The target is 7,8-dihydroneopterin aldolase from Microbacteriaceae.

Target sequence: MASLDTIQLTGLRVRAHHGVYDFERENGQDFVIDVTVWLDLARAAASDDVSTTIHYGELAESIARAVAGDPVDLIETVAERVATLVLSYPAAERTRVTVHKPDAPISVPFADVAVSIEREQKVPSASGDHATRDDQATRDDHATGARPGRHGSADRADADA

Starting binder sequence: GRSITLKELMELFVKELNKIYKEINAAEKAVEVYFEYLKIMKEQGFSDEEIETFTTFTLNVKRYFEKNPSYEKRLEEERQ

Predicted structure:
Amino acid sequence: MASLDTIQLTGLRVRAHHGVYDFERENGQDFVIDVTVWLDLARAAASDDVSTTIHYGELAESIARAVAGDPVDLIETVAERVATLVLSYPAAERTRVTVHKPDAPISVPFADVAVSIEREQKVPSASGDHATRDDQATRDDHATGARPGRHGSADRADADA
Amino acid sequence: GRSITLKELMELFVKELNKIYKEINAAEKAVEVYFEYLKIMKEQGFSDEEIETFTTFTLNVKRYFEKNPSYEKRLEEERQ
């Protein structure tokens, strides 16, 4: 079942050293990340239970760490890395990731440059191919259950440090 | 005729600016280097369009370095 509900992180600014030029690797620049995650939020809203959704604070911190390290040449590669990270949460059904490079040293006038990709959750490995898993009493073929994000207060009003 | 392509010239300029922006008074030196390159481009017969492309590139590269100084330069600025 494809959910229409989303969690959105917009304008996540991360200092990193991606780029093809030596000076980009040495000095770095800010990249801005937008992420939309499609998932079923009805269950979390009914139970008021953070374990049934994705903790957006933990997600944001994980994305920031993933973008900050391991320099690469292309922002397409950065976008793919972030999408893979988002889809490591089993609850995530689909994601759109946009990576902005506002300080890009290119030869035309511009306001911004960005790439955007969409990716869908992988087919669950727990489908009926594993007889021993199918013998377990409660396991469904649809292994879309969320791997919970790190625990944190989803209703806390940005008071955490 | 021309002995260097626009792309090669842009690559050389960027390498030179990378060294300059590690120094004090980098912005003034960067302007001086731009005019030296502009002189070379005019002598080698680059078109007005090619010169405009190079100029836009230099402005964006200067903007990058001014917004993204090296770690050593950030430390020096903090001590002052």

Every structure and binding outcome here comes from prediction, and none has been measured.

## Positions 56 and 63

Suppose we mutate the binder's Thr56 to Val and Arg63 to Lys: what happens to binding? It is predicted to stay put, so the starting design remains the parent, on which the next candidate is built. Valine, similar in shape to threonine, rests against the same target residues, Ser107, Val108 and Pro109. Arg63 only grazes target Phe110, so lysine gives up little by making no lasting contact.

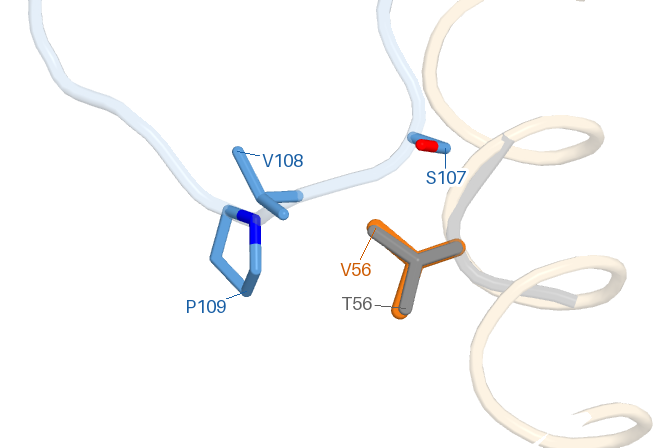
Thr56 to Val beside target Ser107, Val108 and Pro109, with the old side chain gray, the new one orange and the target's residues blue. The close-ups each come from a single predicted structure, whose polar contacts are dashed; the text goes by what most predictions agree on, which may be fewer bonds.

## Positions 24 and 71

Do Ile24 to Leu and Tyr71 to Pro hurt binding? No, they are predicted to help, and this candidate becomes the parent. Position 24 stays off the target, while proline newly brushes target Glu26 and Asn27. Contacts along the binder's first helix also shift: Leu17 replaces Val14 against target Phe23, and Asn18 trades a hydrogen bond to target Glu26 for packing against Asp22. Either mutation could be responsible.

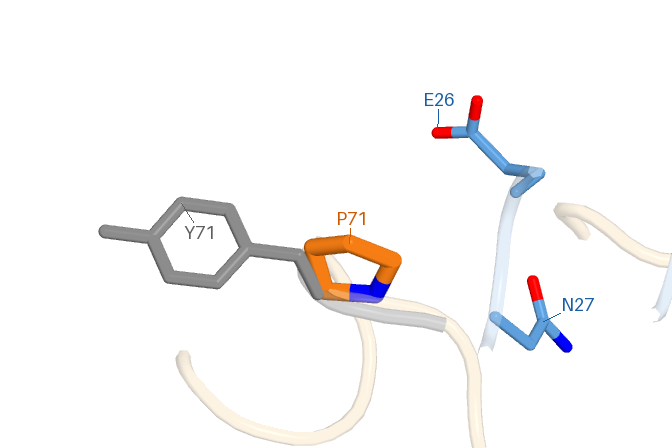
Tyr71 to Pro, with target Glu26 and Asn27.

## Positions 17, 18 and 74

Do Leu17 to Phe, Asn18 to Gly and Arg74 to Pro make the binder bind better? No, predicted binding is worse. Positions 17 and 18 let go of target Phe23 and Asp22, and the binder's Tyr21 loses its packing too. Glycine and proline both tend to destabilize helices, which may outweigh removing Arg74's positive charge from beside target Arg15.

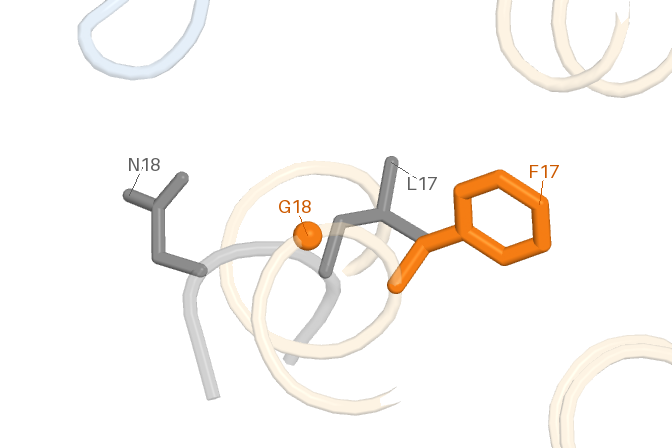
Asn18 to Gly and Leu17 to Phe, with no target residue near enough to draw.

## Positions 56 and 60

With Thr56 to Val and Asn60 to Met, does the candidate match, exceed or fall short of the parent? It falls far short in predicted binding, and cannot be placed reliably on the target. In the parent, Asn60, on the third helix, hydrogen-bonds to the backbone of target Ile106 and Val108. Methionine cannot replace those bonds, and since Val56 was tolerated earlier, suspicion falls on position 60.

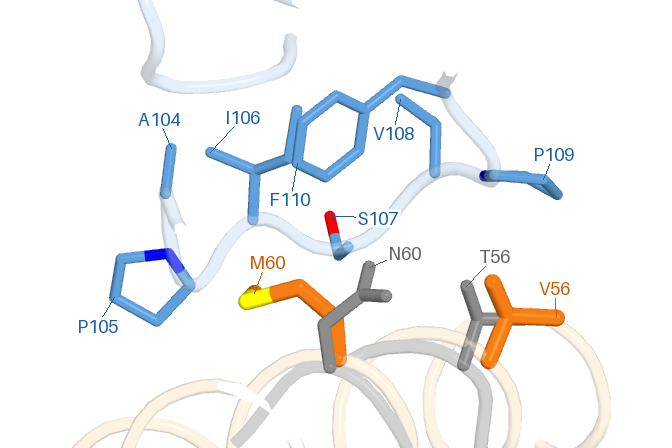
Asn60 to Met and Thr56 to Val, overlaid on the parent's pose beside target Ala104 through Phe110.

## Positions 64 and 71

Is a candidate with Tyr64 to Arg and Pro71 to Ile a poorer binder? Yes, it is predicted to be far poorer, with no trustworthy binding position. The parent's Tyr64 hydrogen-bonds to the backbone of target Phe23 and Gly28 and also nestles against Glu24, Asn27 and Gln29. Flexible, charged arginine probably cannot imitate that rigid ring and hydroxyl, though losing Pro71 may contribute.

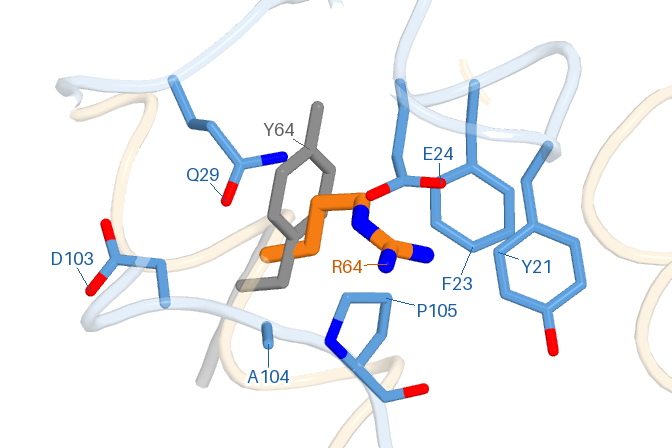
Tyr64 to Arg, overlaid on the parent's pose near target Phe23, Glu24, Gln29 and Asp103.

## Position 21

If only improvements count, does the binder's Tyr21 to Ser qualify? It does: predicted binding rises sharply, giving a new parent. Tyrosine lies against target Asp22, Phe23 and Glu26. Serine keeps only the Phe23 packing and the backbone hydrogen bond to target Asn27, but the binder's Asn18 gains a hydrogen bond to Phe23's backbone. Removing bulk may let the first helix settle into a better fit.

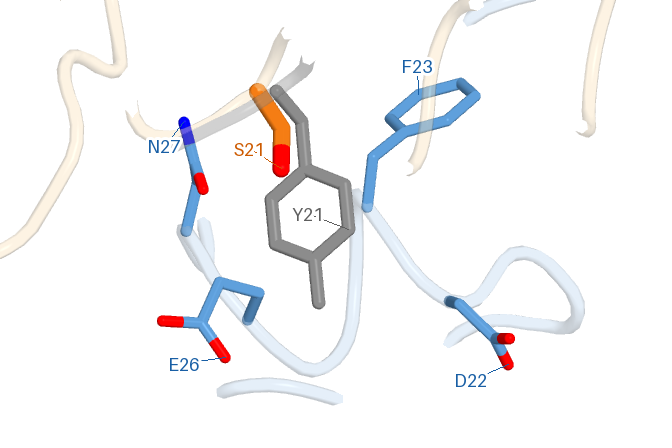
Tyr21 to Ser, with target Asp22, Phe23, Glu26 and Asn27.

## Positions 33, 73 and 76

What happens when we introduce Val33 to Ile, Lys73 to Val and Glu76 to Leu? Predicted binding increases, and all three are carried forward. None of these positions holds a contact with the target before or after, so contacts do not explain the gain.

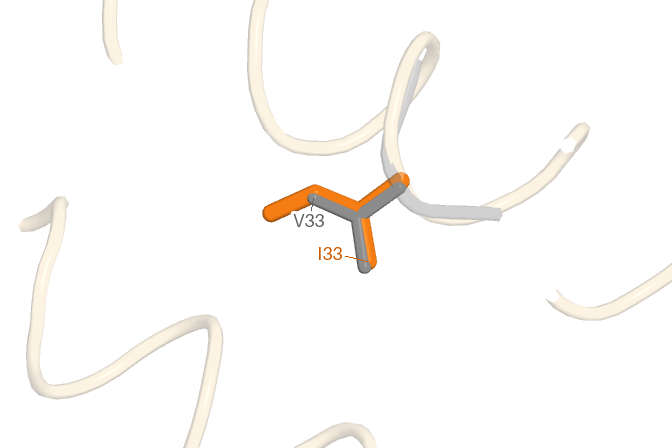
Val33 to Ile, with no target residue close enough to show.

## Positions 18, 63, 64 and 65

Does binding suffer with Asn18 to Ser, Arg63 to Lys, Tyr64 to Phe and Phe65 to Gly? Yes, the predicted loss is large. Phe64 still packs against the target but, lacking the hydroxyl, loses the hydrogen bonds to Phe23 and Gly28. Ser18 drops its bond to target Phe23, Gly65 leaves that residue, and Lys63 gives up arginine's links to target Pro102 and Asp103. With so much lost together, no single mutation can take the blame.

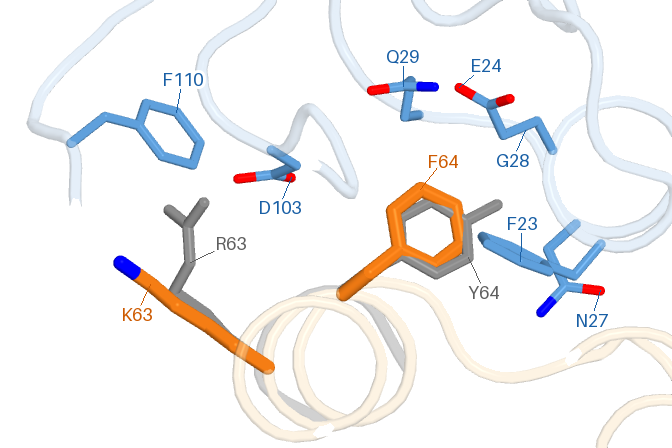
Tyr64 to Phe and Arg63 to Lys, with target residues including Phe23, Gly28, Asp103 and Phe110.

## Positions 64, 67, 69 and 74

Do Tyr64 to Gln, Lys67 to His, Pro69 to Thr and Arg74 to Asp improve binding? No, it is predicted to be far worse, and no dependable pose emerges. Glutamine can hydrogen-bond but lacks tyrosine's broad ring, and mostly uncharged histidine is a weak substitute in Lys67's salt bridge to target Asp103. Asp74 might seem to suit target Arg15, but any benefit is invisible in this company.

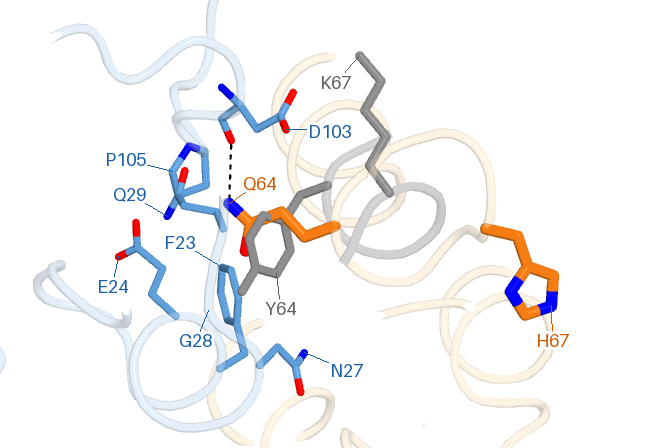
Tyr64 to Gln and Lys67 to His, with target residues including Phe23, Gly28 and Asp103.

## Positions 18, 61, 63 and 65

How do Asn18 to Phe, Val61 to Ile, Arg63 to His and Phe65 to Tyr compare with the parent? Predicted binding falls far short. Phe18, Ile61 and Tyr65 all press on target Phe23, yet position 18's hydrogen bond disappears, and the binder's Leu17 and Ser21 lose their contacts. His63 only skims target Asp103. The added bulk may crowd the first helix out of position.

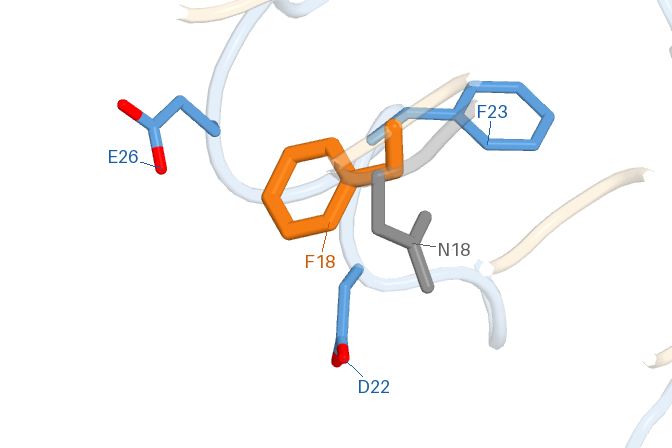
Asn18 to Phe, with target Asp22, Phe23 and Glu26.

## Position 64

Does Tyr64 to Val alone make a poorer binder? Yes, far poorer by prediction, with no convincing placement on the target. Valine has neither the reach to cover tyrosine's patch nor a hydroxyl for the backbone of target Phe23 and Gly28. This isolates position 64 and supports the suspicion raised by arginine, phenylalanine and glutamine there.

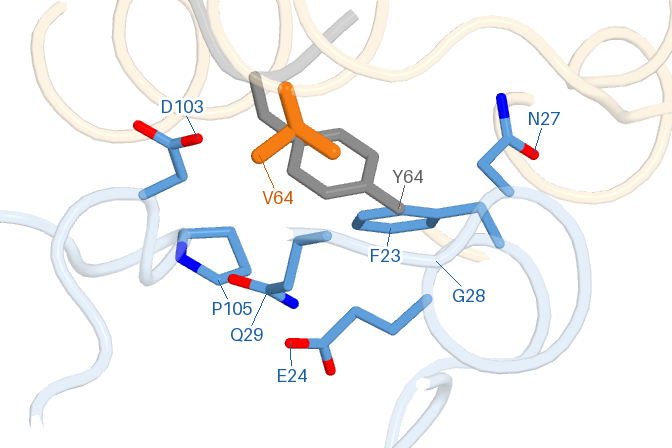
Tyr64 to Val, with target residues including Phe23, Glu24, Gly28 and Gln29.

## Position 63

Does Arg63 to Lys, by itself, count as an improvement? It does not: predicted binding is about flat, and the parent stays. Lysine loses both the hydrogen bond to target Pro102's backbone and the salt bridge to Asp103. Those contacts appear dispensable, perhaps because the binder's Lys67 also pairs with Asp103.

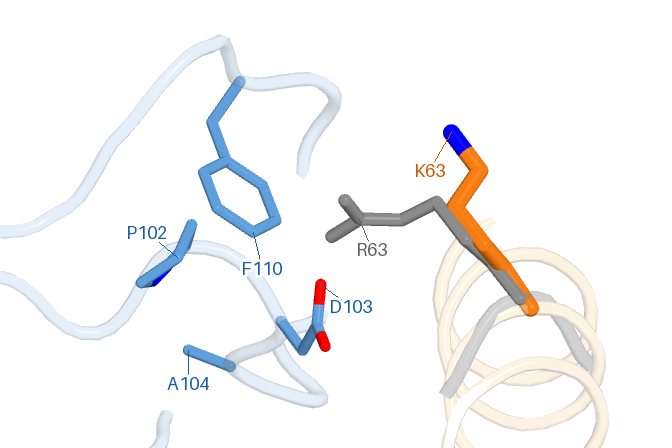
Arg63 to Lys, with target Pro102, Asp103, Ala104 and Phe110.

## Positions 17, 22, 60 and 71

What follows from Leu17 to Val, Lys22 to Arg, Asn60 to Leu and Pro71 to Arg? Predicted binding drops steeply, and the binder's placement becomes uncertain. Leucine, like methionine, cannot supply Asn60's hydrogen bonds to the target backbone. That is a plausible cause, although the others alter positions that meet target Phe23, Glu26 and Asn27.

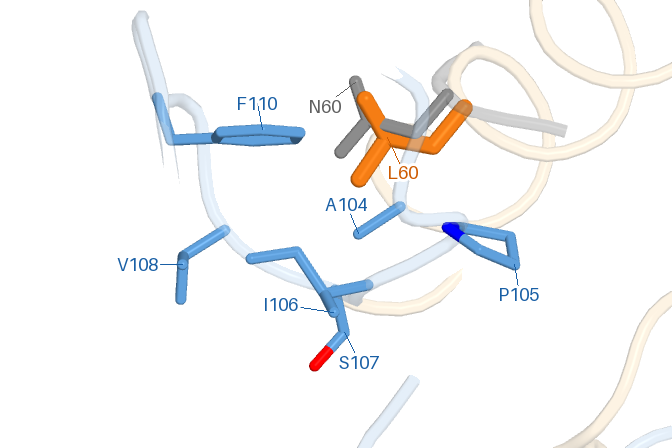
Asn60 to Leu, overlaid on the parent's pose near target Ile106, Val108 and Phe110.

## Positions 10, 17, 65 and 74

Is there a cost to Met10 to Leu, Leu17 to Tyr, Phe65 to Leu and Arg74 to Ala? Yes, a large one in predicted binding. Tyr17 still meets target Phe23, but Leu65 no longer does. Position 10 loses a faint contact with target Ser107, and position 74 leaves target Arg15. Losing the aromatic partner for Phe23 may matter, though it is not tested alone.

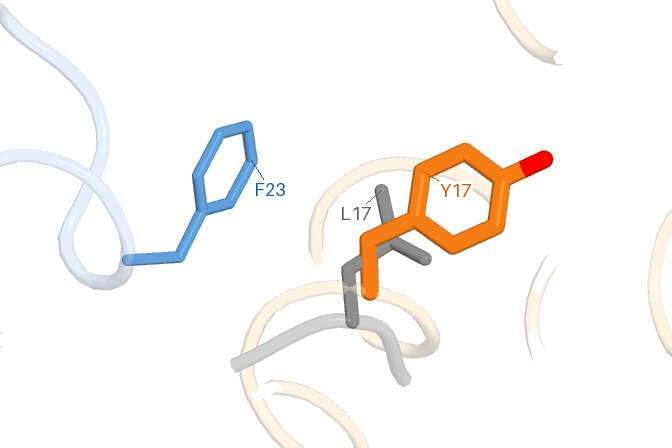
Leu17 to Tyr, with target Phe23.

## Positions 12, 21 and 29

Do Leu12 to Glu, Ser21 to His and Lys29 to Glu strengthen binding? No, it is predicted to weaken. Positions 12 and 29 stay off the target, while His21 keeps serine's contacts and adds packing against target Glu26 and Asn27. As with tyrosine, a ring here may fit less well despite touching more. Replacing Leu12 with a charge could also unsettle the binder's fold.

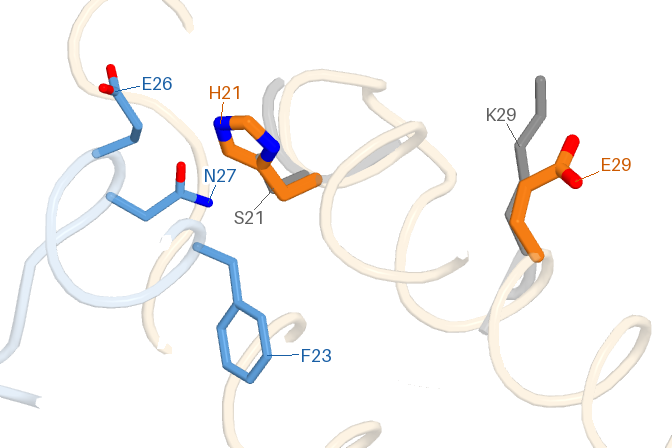
Ser21 to His and Lys29 to Glu, with target Phe23, Glu26 and Asn27.

## Positions 23, 29, 39 and 56

With Glu23 to Ser, Lys29 to Glu, Lys39 to Glu and Thr56 to Trp, where does the candidate stand against the parent? It exceeds it in predicted binding, and all four mutations are kept. Only position 56 touches the target, still at Ser107, Val108 and Pro109. Tryptophan may cover that largely nonpolar stretch more fully than threonine or valine, but the other mutations could share the credit.

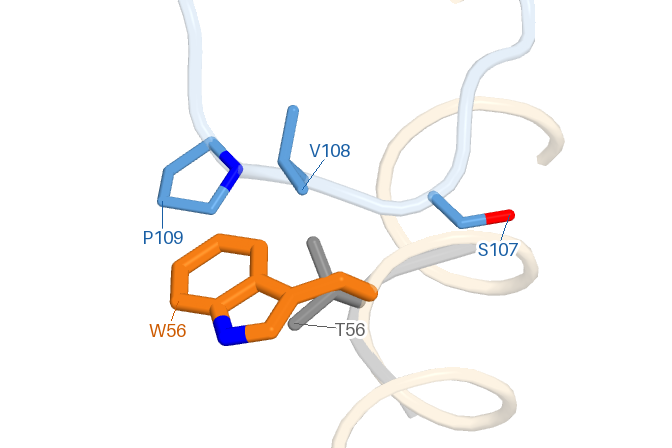
Thr56 to Trp, with target Ser107, Val108 and Pro109.

## What this target wants

That last candidate is the best overall, predicted to bind far better than the starting design, with a confidently modelled interface.

Final binder sequence: GRSITLKELMELFVKELNKISKSLNAAEEAVEIYFEYLEIMKEQGFSDEEIETFTWFTLNVKRYFEKNPSPEVRLLEERQ

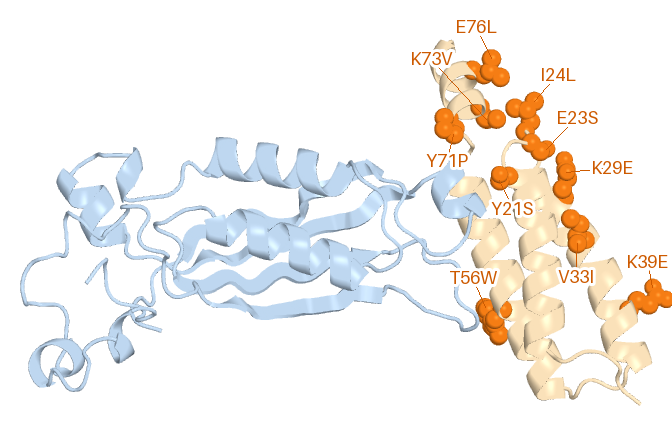
The final complex, with the target pale blue, the binder pale orange and side chains that differ from the start as orange spheres.

The predictions favor a binder that hydrogen-bonds to the target's backbone in two places: through Tyr64 to Phe23 and Gly28, and through Asn60 to Ile106 and Val108. Every candidate replacing either binder residue fares far worse, though only position 64 is tested alone.

Around target Phe23, they favor nonpolar Leu17 and Phe65, the hydrogen-bonding amide of Asn18, and a small side chain such as serine at position 21. Against target Ser107 to Pro109, the best design has aromatic Trp56, with Phe57 alongside. It also keeps positive Lys67 facing target Asp103, and Asn68 hydrogen-bonding to target Arg15, Asn27 and Asp103. Position 63 accepts arginine or lysine.

The predictions argue against purely nonpolar side chains at position 60, losing tyrosine's ring or hydroxyl at 64, and bulky rings at 18 or 21. For this target, touching more residues appears to matter less than keeping those backbone hydrogen bonds in place.